User: My target is an HTH cro/C1-type domain-containing protein from the Sinorhizobium/Ensifer group, possibly just one domain of it. Where does my antibody Fv sit on it?

Target: MTPEEKRDLADALKKWRGSAPASAAANVLGIPRRTLEGIEQGRGFSYPVLLRHALKTMEPPHGNAS

Starting Fv: VH: EVQLVESGGGLVKPGGSLRLSCAASGFTDNYYIMSWVRQTPEKRLEWVATIIGAGVETYFPDSVQGRFTISRDNAKNSLYLQMNSLRAEDTAVYYCARFAFDGTKVFPASWGQGTTVTVSS VL: DIVMTQTPLSLSVTPGQPASISCKSSQSLLDSDGDIDLNWYLQKPGQSPQLLIYLASNRESGVPDRFSGSGSGTDFTLKISRVEAEDVGVYYCLQNRKEPPTFGGGTKVEIK

The two are predicted to dock like this:
Amino acid sequence: MTPEEKRDLADALKKWRGSAPASAAANVLGIPRRTLEGIEQGRGFSYPVLLRHALKTMEPPHGNAS
Amino acid sequence: EVQLVESGGGLVKPGGSLRLSCAASGFTDNYYIMSWVRQTPEKRLEWVATIIGAGVETYFPDSVQGRFTISRDNAKNSLYLQMNSLRAEDTAVYYCARFAFDGTKVFPASWGQGTTVTVSS
Amino acid sequence: DIVMTQTPLSLSVTPGQPASISCKSSQSLLDSDGDIDLNWYLQKPGQSPQLLIYLASNRESGVPDRFSGSGSGTDFTLKISRVEAEDVGVYYCLQNRKEPPTFGGGTKVEIK
């Protein structure tokens, strides 16, 4: 991923998670909390296409905040 | 200990269908990225489909899109691959694989023993 | 897709001698964080692939230290310092830099 792609993914994940706790959001996605936090810090992800699809399809852990 | 056991392979004619299963056990975390990877008779490894979380998926190669469906049953801790409209080029050993996480890097680390699909007239 | 090319296609090694396997990628596997998104797997006869090396140079738990990975950019090497009978099988590299992940064609290692 380019640095721009990493920043865009971080912004998308932050927007999706909103005010939900990081640990609860990570559990919904099926990834470690540390992985979620790294993505939001702009470190990227090995499967960004899969993750973007998950963010479009899944609800954040407060269920009805989307 | 992580254990993955595939089943459901067999001999089918072109145009036929099969449902593959992968029974997963031996892990207690909620980390769930899993794939089907196939190995052709020429021993090439090809990525088939990946699923994350509660059931969001991608498919590779594009030729399996619309023919194959990946799904999971969390209560049974099982992964499925429904294969429809099978073609000779789908002949392979099908493995399920579970991913390991190293920070934001993710890669297949645990593999089942595979189940053989043969598509032949 | 990123094309992965492995050489040689097969390798016959006298027990106790070193072996070297090459993997080349059509694009750089270097991430902006300095990690190299390349993994190595061994498929022993009659078995499924098993992870040996991740991120180019890190040995998976339980992998003997006679296995080492190195390389940068587009050129990668797996070395076995002294080949043993249990090392027989087909070795694959996997790039994990861009979706879809892609495998090399494999290198068969035999004892002569």
């Amino acid at each position: 991923m380019t640095p721009e792609e990493k920043r865009d993914l971080a912004d998308a994940l932050k927007k999706w998670r909103g005010s939900a706790p990081a640990s609860a959001a990570a559990n919904v996605l099926g990834i470690p909390r540390r992985t979620l936090e790294g993505i939001e810090q702009g470190r990227g992800f090995s499967y960004p296409v899969l993750l973007r699809h998950a963010l479009k399809t899944m609800e954040p852990p407060h269920g009805n905040a989307s | 200990e992580v254990q993955l056991v595939e089943s459901g392979g067999g001999l089918v004619k072109p145009g036929g269908s099969l449902r593959l299963s992968c029974a997963a056990s031996g892990f207690t975390d909620n980390y769930y990225i899993m794939s089907w990877v196939r190995q052709t008779p020429e021993k090439r490894l090809e990525w088939v489909a990946t699923i994350i979380g509660a059931g969001v998926e991608t498919y590779f190669p594009d030729s399996v899109q619309g023919r194959f469906t990946i799904s999971r049953d969390n209560a049974k801790n099982s992964l499925y691959l429904q294969m429809n409209s099978l073609r000779a080029e789908d002949t392979a050993v099908y493995y399920c694989a579970r991913f390991a996480f190293d920070g934001t890097k993710v890669f297949p680390a645990s593999w089942g023993q595979g189940t053989t699909v043969t598509v032949s007239s | 897709d990123i094309v992965m090319t492995q050489t040689p296609l097969s390798l016959s090694v006298t027990p106790g001698q070193p072996a070297s396997i090459s993997c080349k990628s059509s694009q750089s596997l270097l991430d902006s964080d300095g990690d190299i998104d390349l993994n190595w797997y061994l498929q022993k006869p009659g078995q499924s692939p098993q992870l040996l090396i991740y991120l180019a140079s890190n040995r998976e738990s339980g992998v003997p230290d006679r296995f080492s990975g190195s390389g940068s950019g587009t050129d990668f090497t797996l070395k076995i310092s002294r080949v043993e009978a249990e090392d027989v099988g087909v070795y694959y590299c996997l790039q994990n830099r861009k979706e879809p992940p892609t495998f090399g064609g494999g290198t068969k290692v035999e004892i002569k």

Expert: The modelled site spans helices and loops, mainly between target N27 and M58, plus a patch near the N-terminus. Numbering is sequential along each chain, not by an antibody scheme. All structures and effects here come from computation, not experiment. Each variant is compared with the parent sequence, meaning the best design so far.

User: What does heavy-chain Y32F do?

Expert: The predicted effect is neutral, so the parent sequence stays. Both residues hydrogen-bond to target G30 backbone to backbone, which does not require tyrosine's hydroxyl.

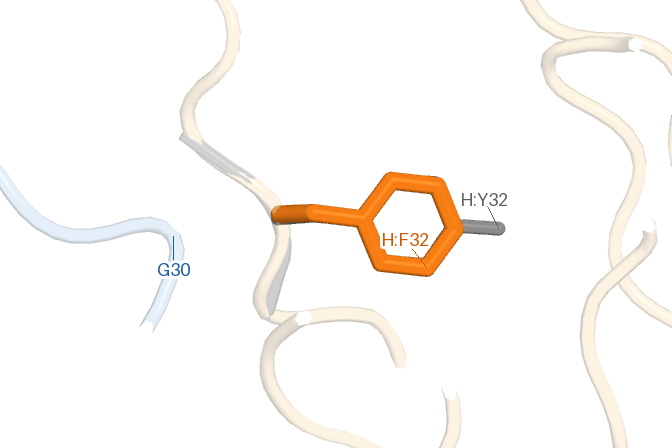
Heavy-chain Y32F beside target G30, with the old side chain gray, the new one orange and the target blue. Throughout, dashed lines are the polar contacts of just the one model drawn; some don't hold up in repeat predictions, and the text doesn't count them.

User: And heavy-chain Y31V/K105L?

Expert: This pair is predicted to destabilize the complex severely. The tyrosine lies against target I31 and P32, whereas valine reaches only P32. Heavy-chain position 105 just grazes target S46 either way, but neighboring T104 loses a backbone hydrogen bond to that serine. Losing the ring may matter, though neither replacement is isolated.

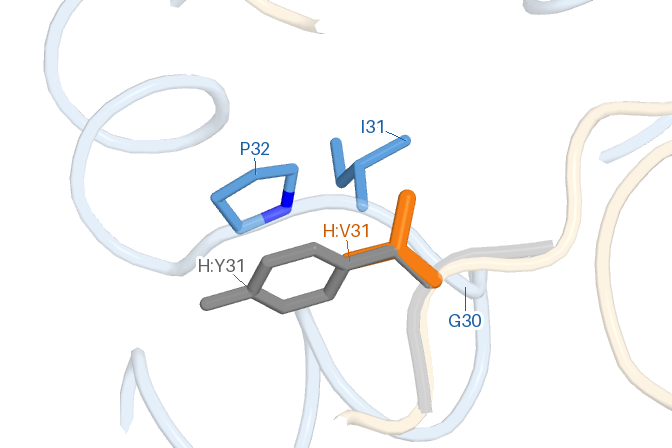
Heavy-chain Y31V with target G30, I31 and P32.

User: How about heavy-chain I33V with light-chain E99D?

Expert: It underperforms in silico. Heavy-chain position 33 makes only marginal contact before and after. The light-chain glutamate, however, rests on target Y47 and V49 and hydrogen-bonds to the backbone of V49 and L50. Aspartate loses those bonds, plausibly because it is one carbon shorter.

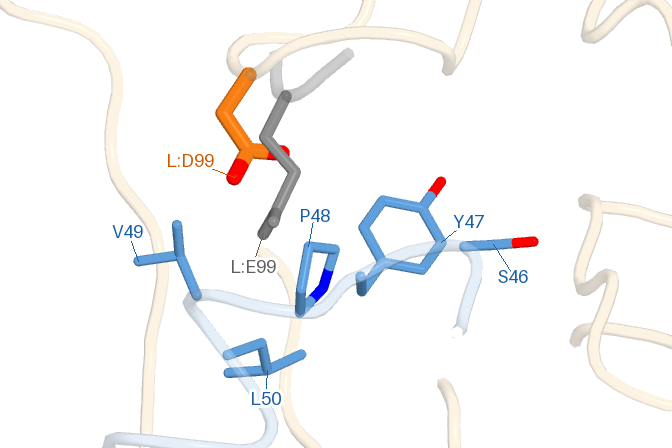
Light-chain E99D with target S46 through L50.

User: What about heavy-chain G53D with light-chain R97E?

Expert: The predicted effect is negative. Glycine's backbone hydrogen bond to target L29 gives way to aspartate leaning on target G30, and the light-chain replacement removes a faint contact with target M1. Heavy-chain T104 also loses a bond to target S46. Glycine may permit a backbone shape that suits this loop, but either replacement could be responsible.

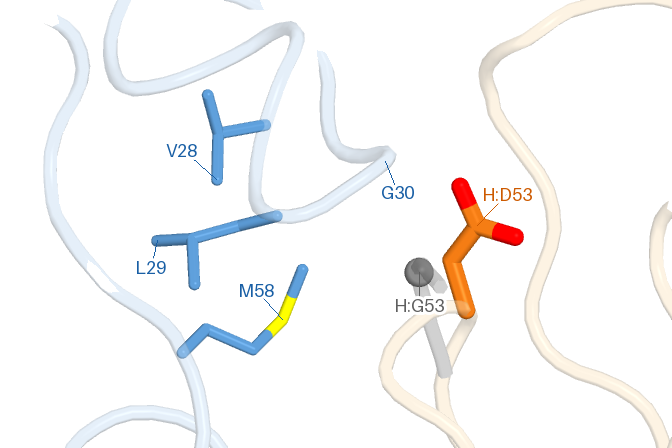
Heavy-chain G53D with target V28, L29, G30 and M58.

User: How does heavy-chain Y31D/F101H fare?

Expert: It is predicted to destabilize the complex. Both positions still touch target I31 and P32, and histidine hydrogen-bonds to target T35 where phenylalanine packs against it. Heavy-chain N30 loses its bond to target N27. Polar side chains are probably poorer partners for the nonpolar isoleucine and proline.

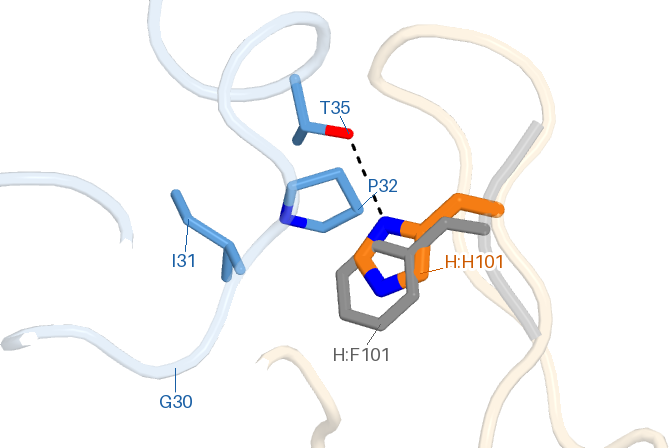
Heavy-chain F101H with target I31, P32 and T35.

User: What happens with light-chain N96H?

Expert: It performs about as well as the parent sequence in silico and is not adopted. Asparagine packs against target Y47 and hydrogen-bonds to it, while histidine only skims it, so these contacts appear dispensable.

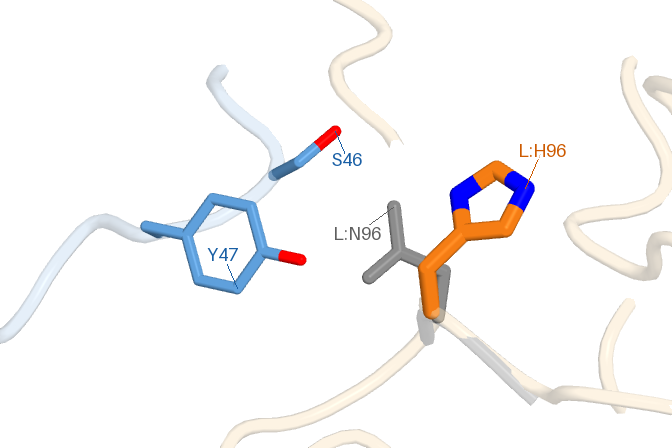
Light-chain N96H with target S46 and Y47.

User: And light-chain E99N?

Expert: This variant underperforms in silico. Asparagine keeps only a faint contact with target V49, giving up glutamate's packing and both bonds to the target backbone. As a lone replacement, it shows that this position matters, probably through length, charge or both.

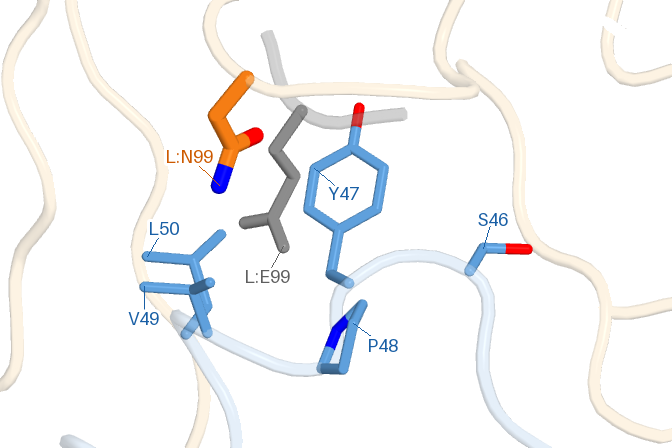
Light-chain E99N with target S46 through L50.

User: What about heavy-chain V106A with light-chain R97F?

Expert: The pair is predicted to stabilize the complex, and both replacements enter the parent sequence. Alanine keeps valine's backbone bond to target S46 and its contact with Y47, but stops packing against F45 and S46. Light-chain position 97 only brushes target M1 either way. With contacts lost elsewhere too, the gain has no evident explanation, and neither replacement can take sole credit.

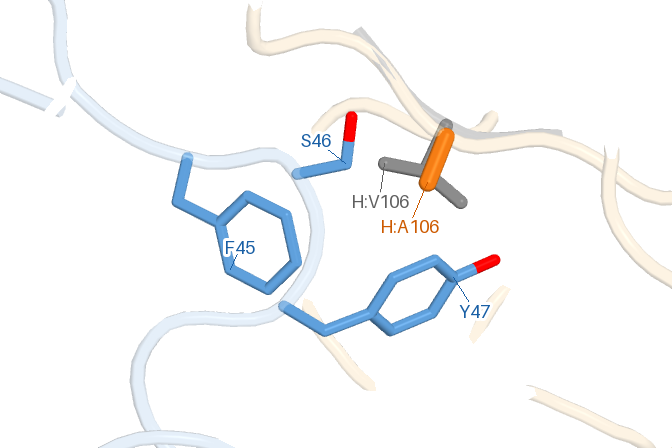
Heavy-chain V106A with target F45, S46 and Y47.

User: What does heavy-chain A106W do?

Expert: The predicted effect is strongly negative. Tryptophan meets target P32 and F45, abandoning alanine's contacts with S46 and Y47. The Fv shifts, heavy-chain Y31 leaves target I31 and P32, and heavy-chain Y32 moves onto them, losing its backbone bond to target G30. The indole seems too bulky for the original fit.

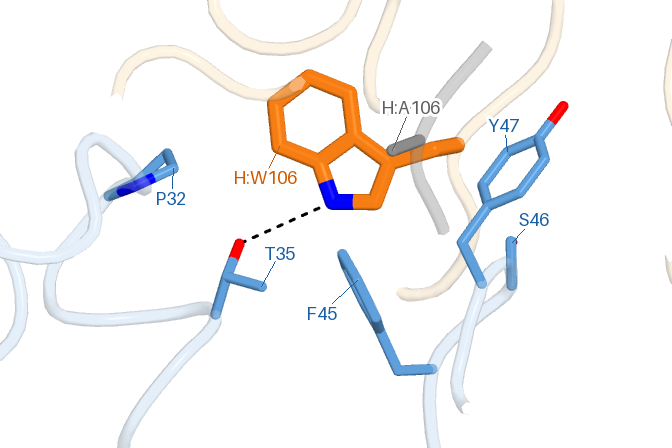
Heavy-chain A106W with target P32, F45, S46 and Y47.

User: And heavy-chain F101M?

Expert: It underperforms the parent sequence in silico. Methionine touches target I31 and P32 just as phenylalanine does, so the local contacts do not explain the drop. A flat, rigid ring may cover this patch better than a flexible chain.

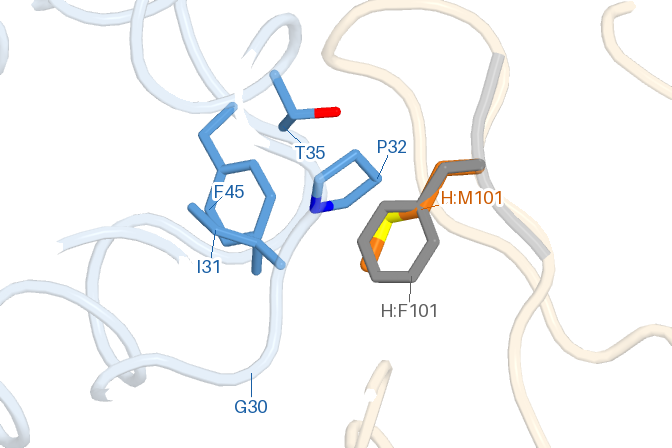
Heavy-chain F101M with target I31, P32 and T35.

User: What if it comes as heavy-chain F99W/F101M?

Expert: That is predicted to destabilize the complex greatly. Methionine now contacts target T35 instead of I31 and P32. Tryptophan still packs against target Y47, but heavy-chain A106 and light-chain N96 lose that tyrosine while heavy-chain T50 gains it. The drop exceeds that for methionine alone, suggesting that the larger ring crowds the tyrosine's surroundings.

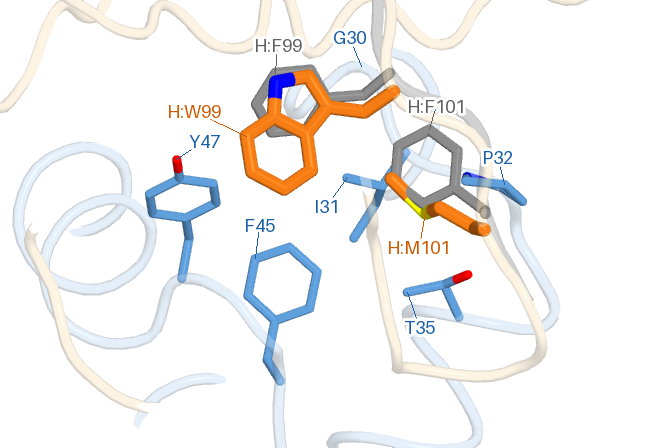
Heavy-chain F99W/F101M with target I31, P32, T35 and Y47.

User: How about heavy-chain N30Q with light-chain E99W?

Expert: In silico, it underperforms by a wide margin. Glutamine loses asparagine's hydrogen bond to target N27. Tryptophan retains contact with target Y47 but lacks glutamate's bonds to the V49 and L50 backbone. Both losses may contribute.

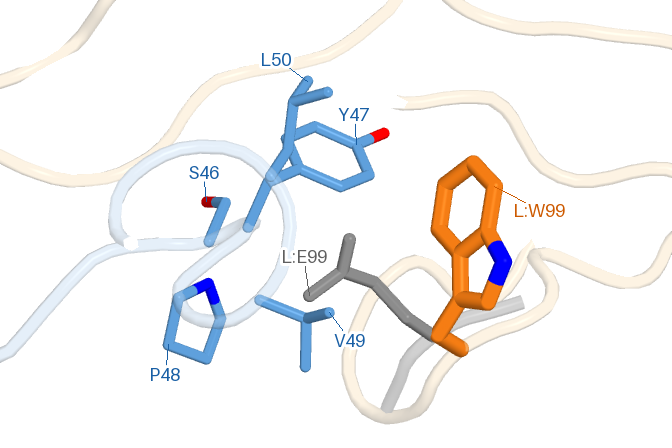
Light-chain E99W with target S46 through L50.

User: What does light-chain N96S do?

Expert: Predicted stability is essentially unchanged, and the parent sequence stays. Like histidine, serine gives up the hydrogen bond and packing with target Y47 at no clear cost. A modelled hydrogen bond need not be valuable, since water can often substitute for it.

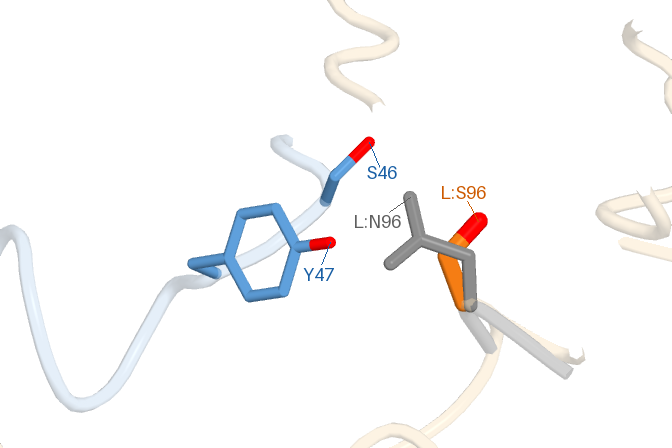
Light-chain N96S with target S46 and Y47.

User: And light-chain D31K?

Expert: Here the predicted effect is negative. Aspartate forms a salt bridge with target K6, whereas lysine finds no lasting contact, and light-chain S32 slips off target P3. Reversing the charge probably turns attraction into repulsion.

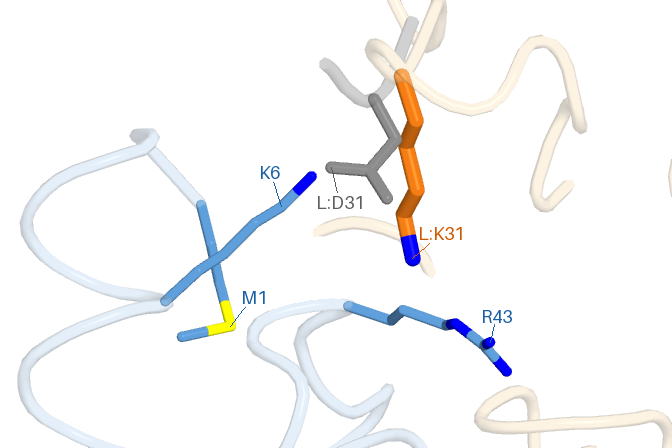
Light-chain D31K with target M1, K6 and R43.

User: How does heavy-chain Y31F compare?

Expert: It is about level in silico and is not carried forward. Phenylalanine preserves the packing against target I31 and P32 and adds G30. This suggests that the ring does the work here and the hydroxyl is optional.

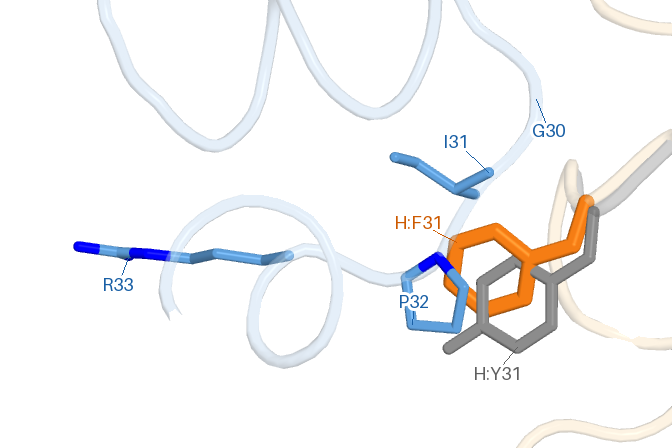
Heavy-chain Y31F with target G30 through R33.

User: What about heavy-chain F99H?

Expert: The predicted effect is positive, and histidine joins the parent sequence. It keeps phenylalanine's packing against target Y47 and adds a hydrogen bond to it, while heavy-chain I33 also gains contact with that tyrosine. A compact polar ring seems to suit a partner that offers both an aromatic face and a hydroxyl.

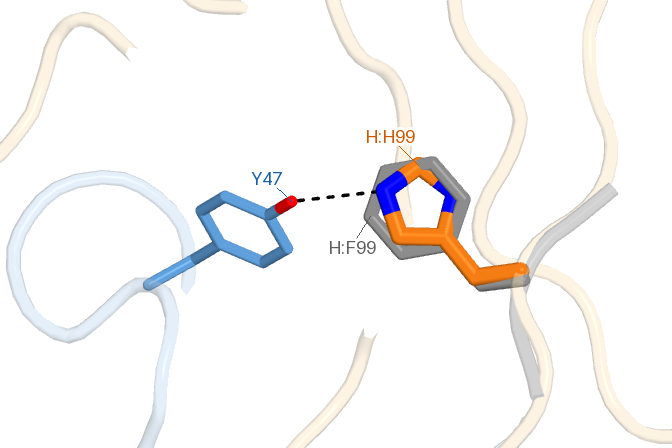
Heavy-chain F99H with target Y47.

User: And heavy-chain T58D with light-chain N96T?

Expert: This variant outperforms in silico and becomes the parent sequence. Aspartate settles against target L50, which the heavy-chain threonine at that position hardly reaches. The heavy-chain E57 backbone gains a hydrogen bond to target H53, although heavy-chain T50 loses target L50. The light-chain replacement loosens contact with target Y47. Since other replacements there are neutral, the heavy-chain change is the likelier contributor, but no variant isolates it.

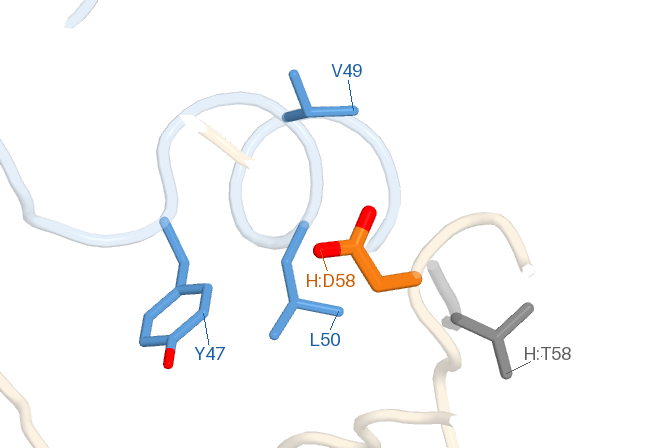
Heavy-chain T58D with target Y47, V49 and L50.

User: What happens with heavy-chain A54S and light-chain E99T?

Expert: Together they are predicted to destabilize the complex. Heavy-chain position 54 remains at the fringe, near target M58. Threonine merely grazes target Y47 and loses glutamate's bonds to the V49 and L50 backbone, the probable cause given the other results at this light-chain position.

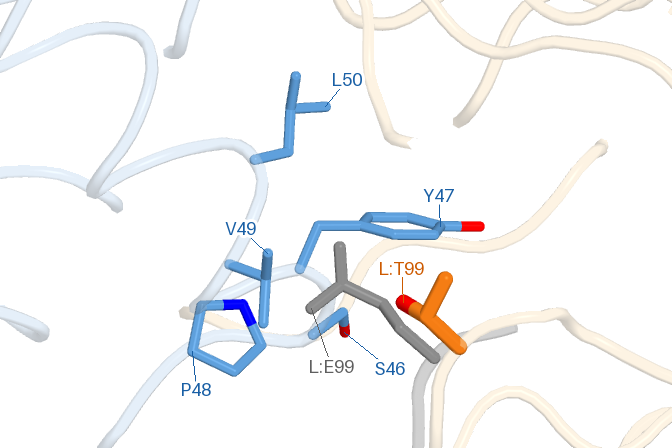
Light-chain E99T with target S46 through L50.

User: Which design is best overall?

Expert: The one with heavy-chain T58D/F99H/V106A and light-chain N96T/R97F. It far outperforms the starting Fv in silico, and its interface is predicted with confidence.

Final Fv: VH: EVQLVESGGGLVKPGGSLRLSCAASGFTDNYYIMSWVRQTPEKRLEWVATIIGAGVEDYFPDSVQGRFTISRDNAKNSLYLQMNSLRAEDTAVYYCARHAFDGTKAFPASWGQGTTVTVSS VL: DIVMTQTPLSLSVTPGQPASISCKSSQSLLDSDGDIDLNWYLQKPGQSPQLLIYLASNRESGVPDRFSGSGSGTDFTLKISRVEAEDVGVYYCLQTFKEPPTFGGGTKVEIK

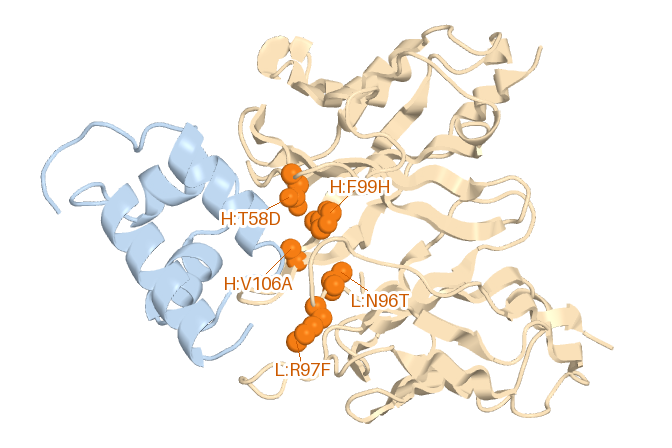
The whole final complex, with the target pale blue, the Fv pale orange and side chains that differ from the start as orange spheres.

User: So what does this target want from a binder?

Expert: The predictions favor surrounding target Y47 without crowding it: a compact, hydrogen-bonding histidine at heavy-chain 99, and a small residue at heavy-chain 106 whose backbone bonds to target S46. They favor glutamate at light-chain 99 to reach the backbone of target V49 and L50, and aspartate at light-chain 31 opposite target K6.

Target I31 and P32 appear best covered by hydrophobic aromatic rings at heavy-chain 31 and 101. Glycine at heavy-chain 53 and aspartate at heavy-chain 58 are supported only by paired replacements, while light-chain 96 is tolerant.

The predictions argue against tryptophan at heavy-chain 99 or 106, methionine at heavy-chain 101, a positive charge facing target K6, and replacing light-chain E99.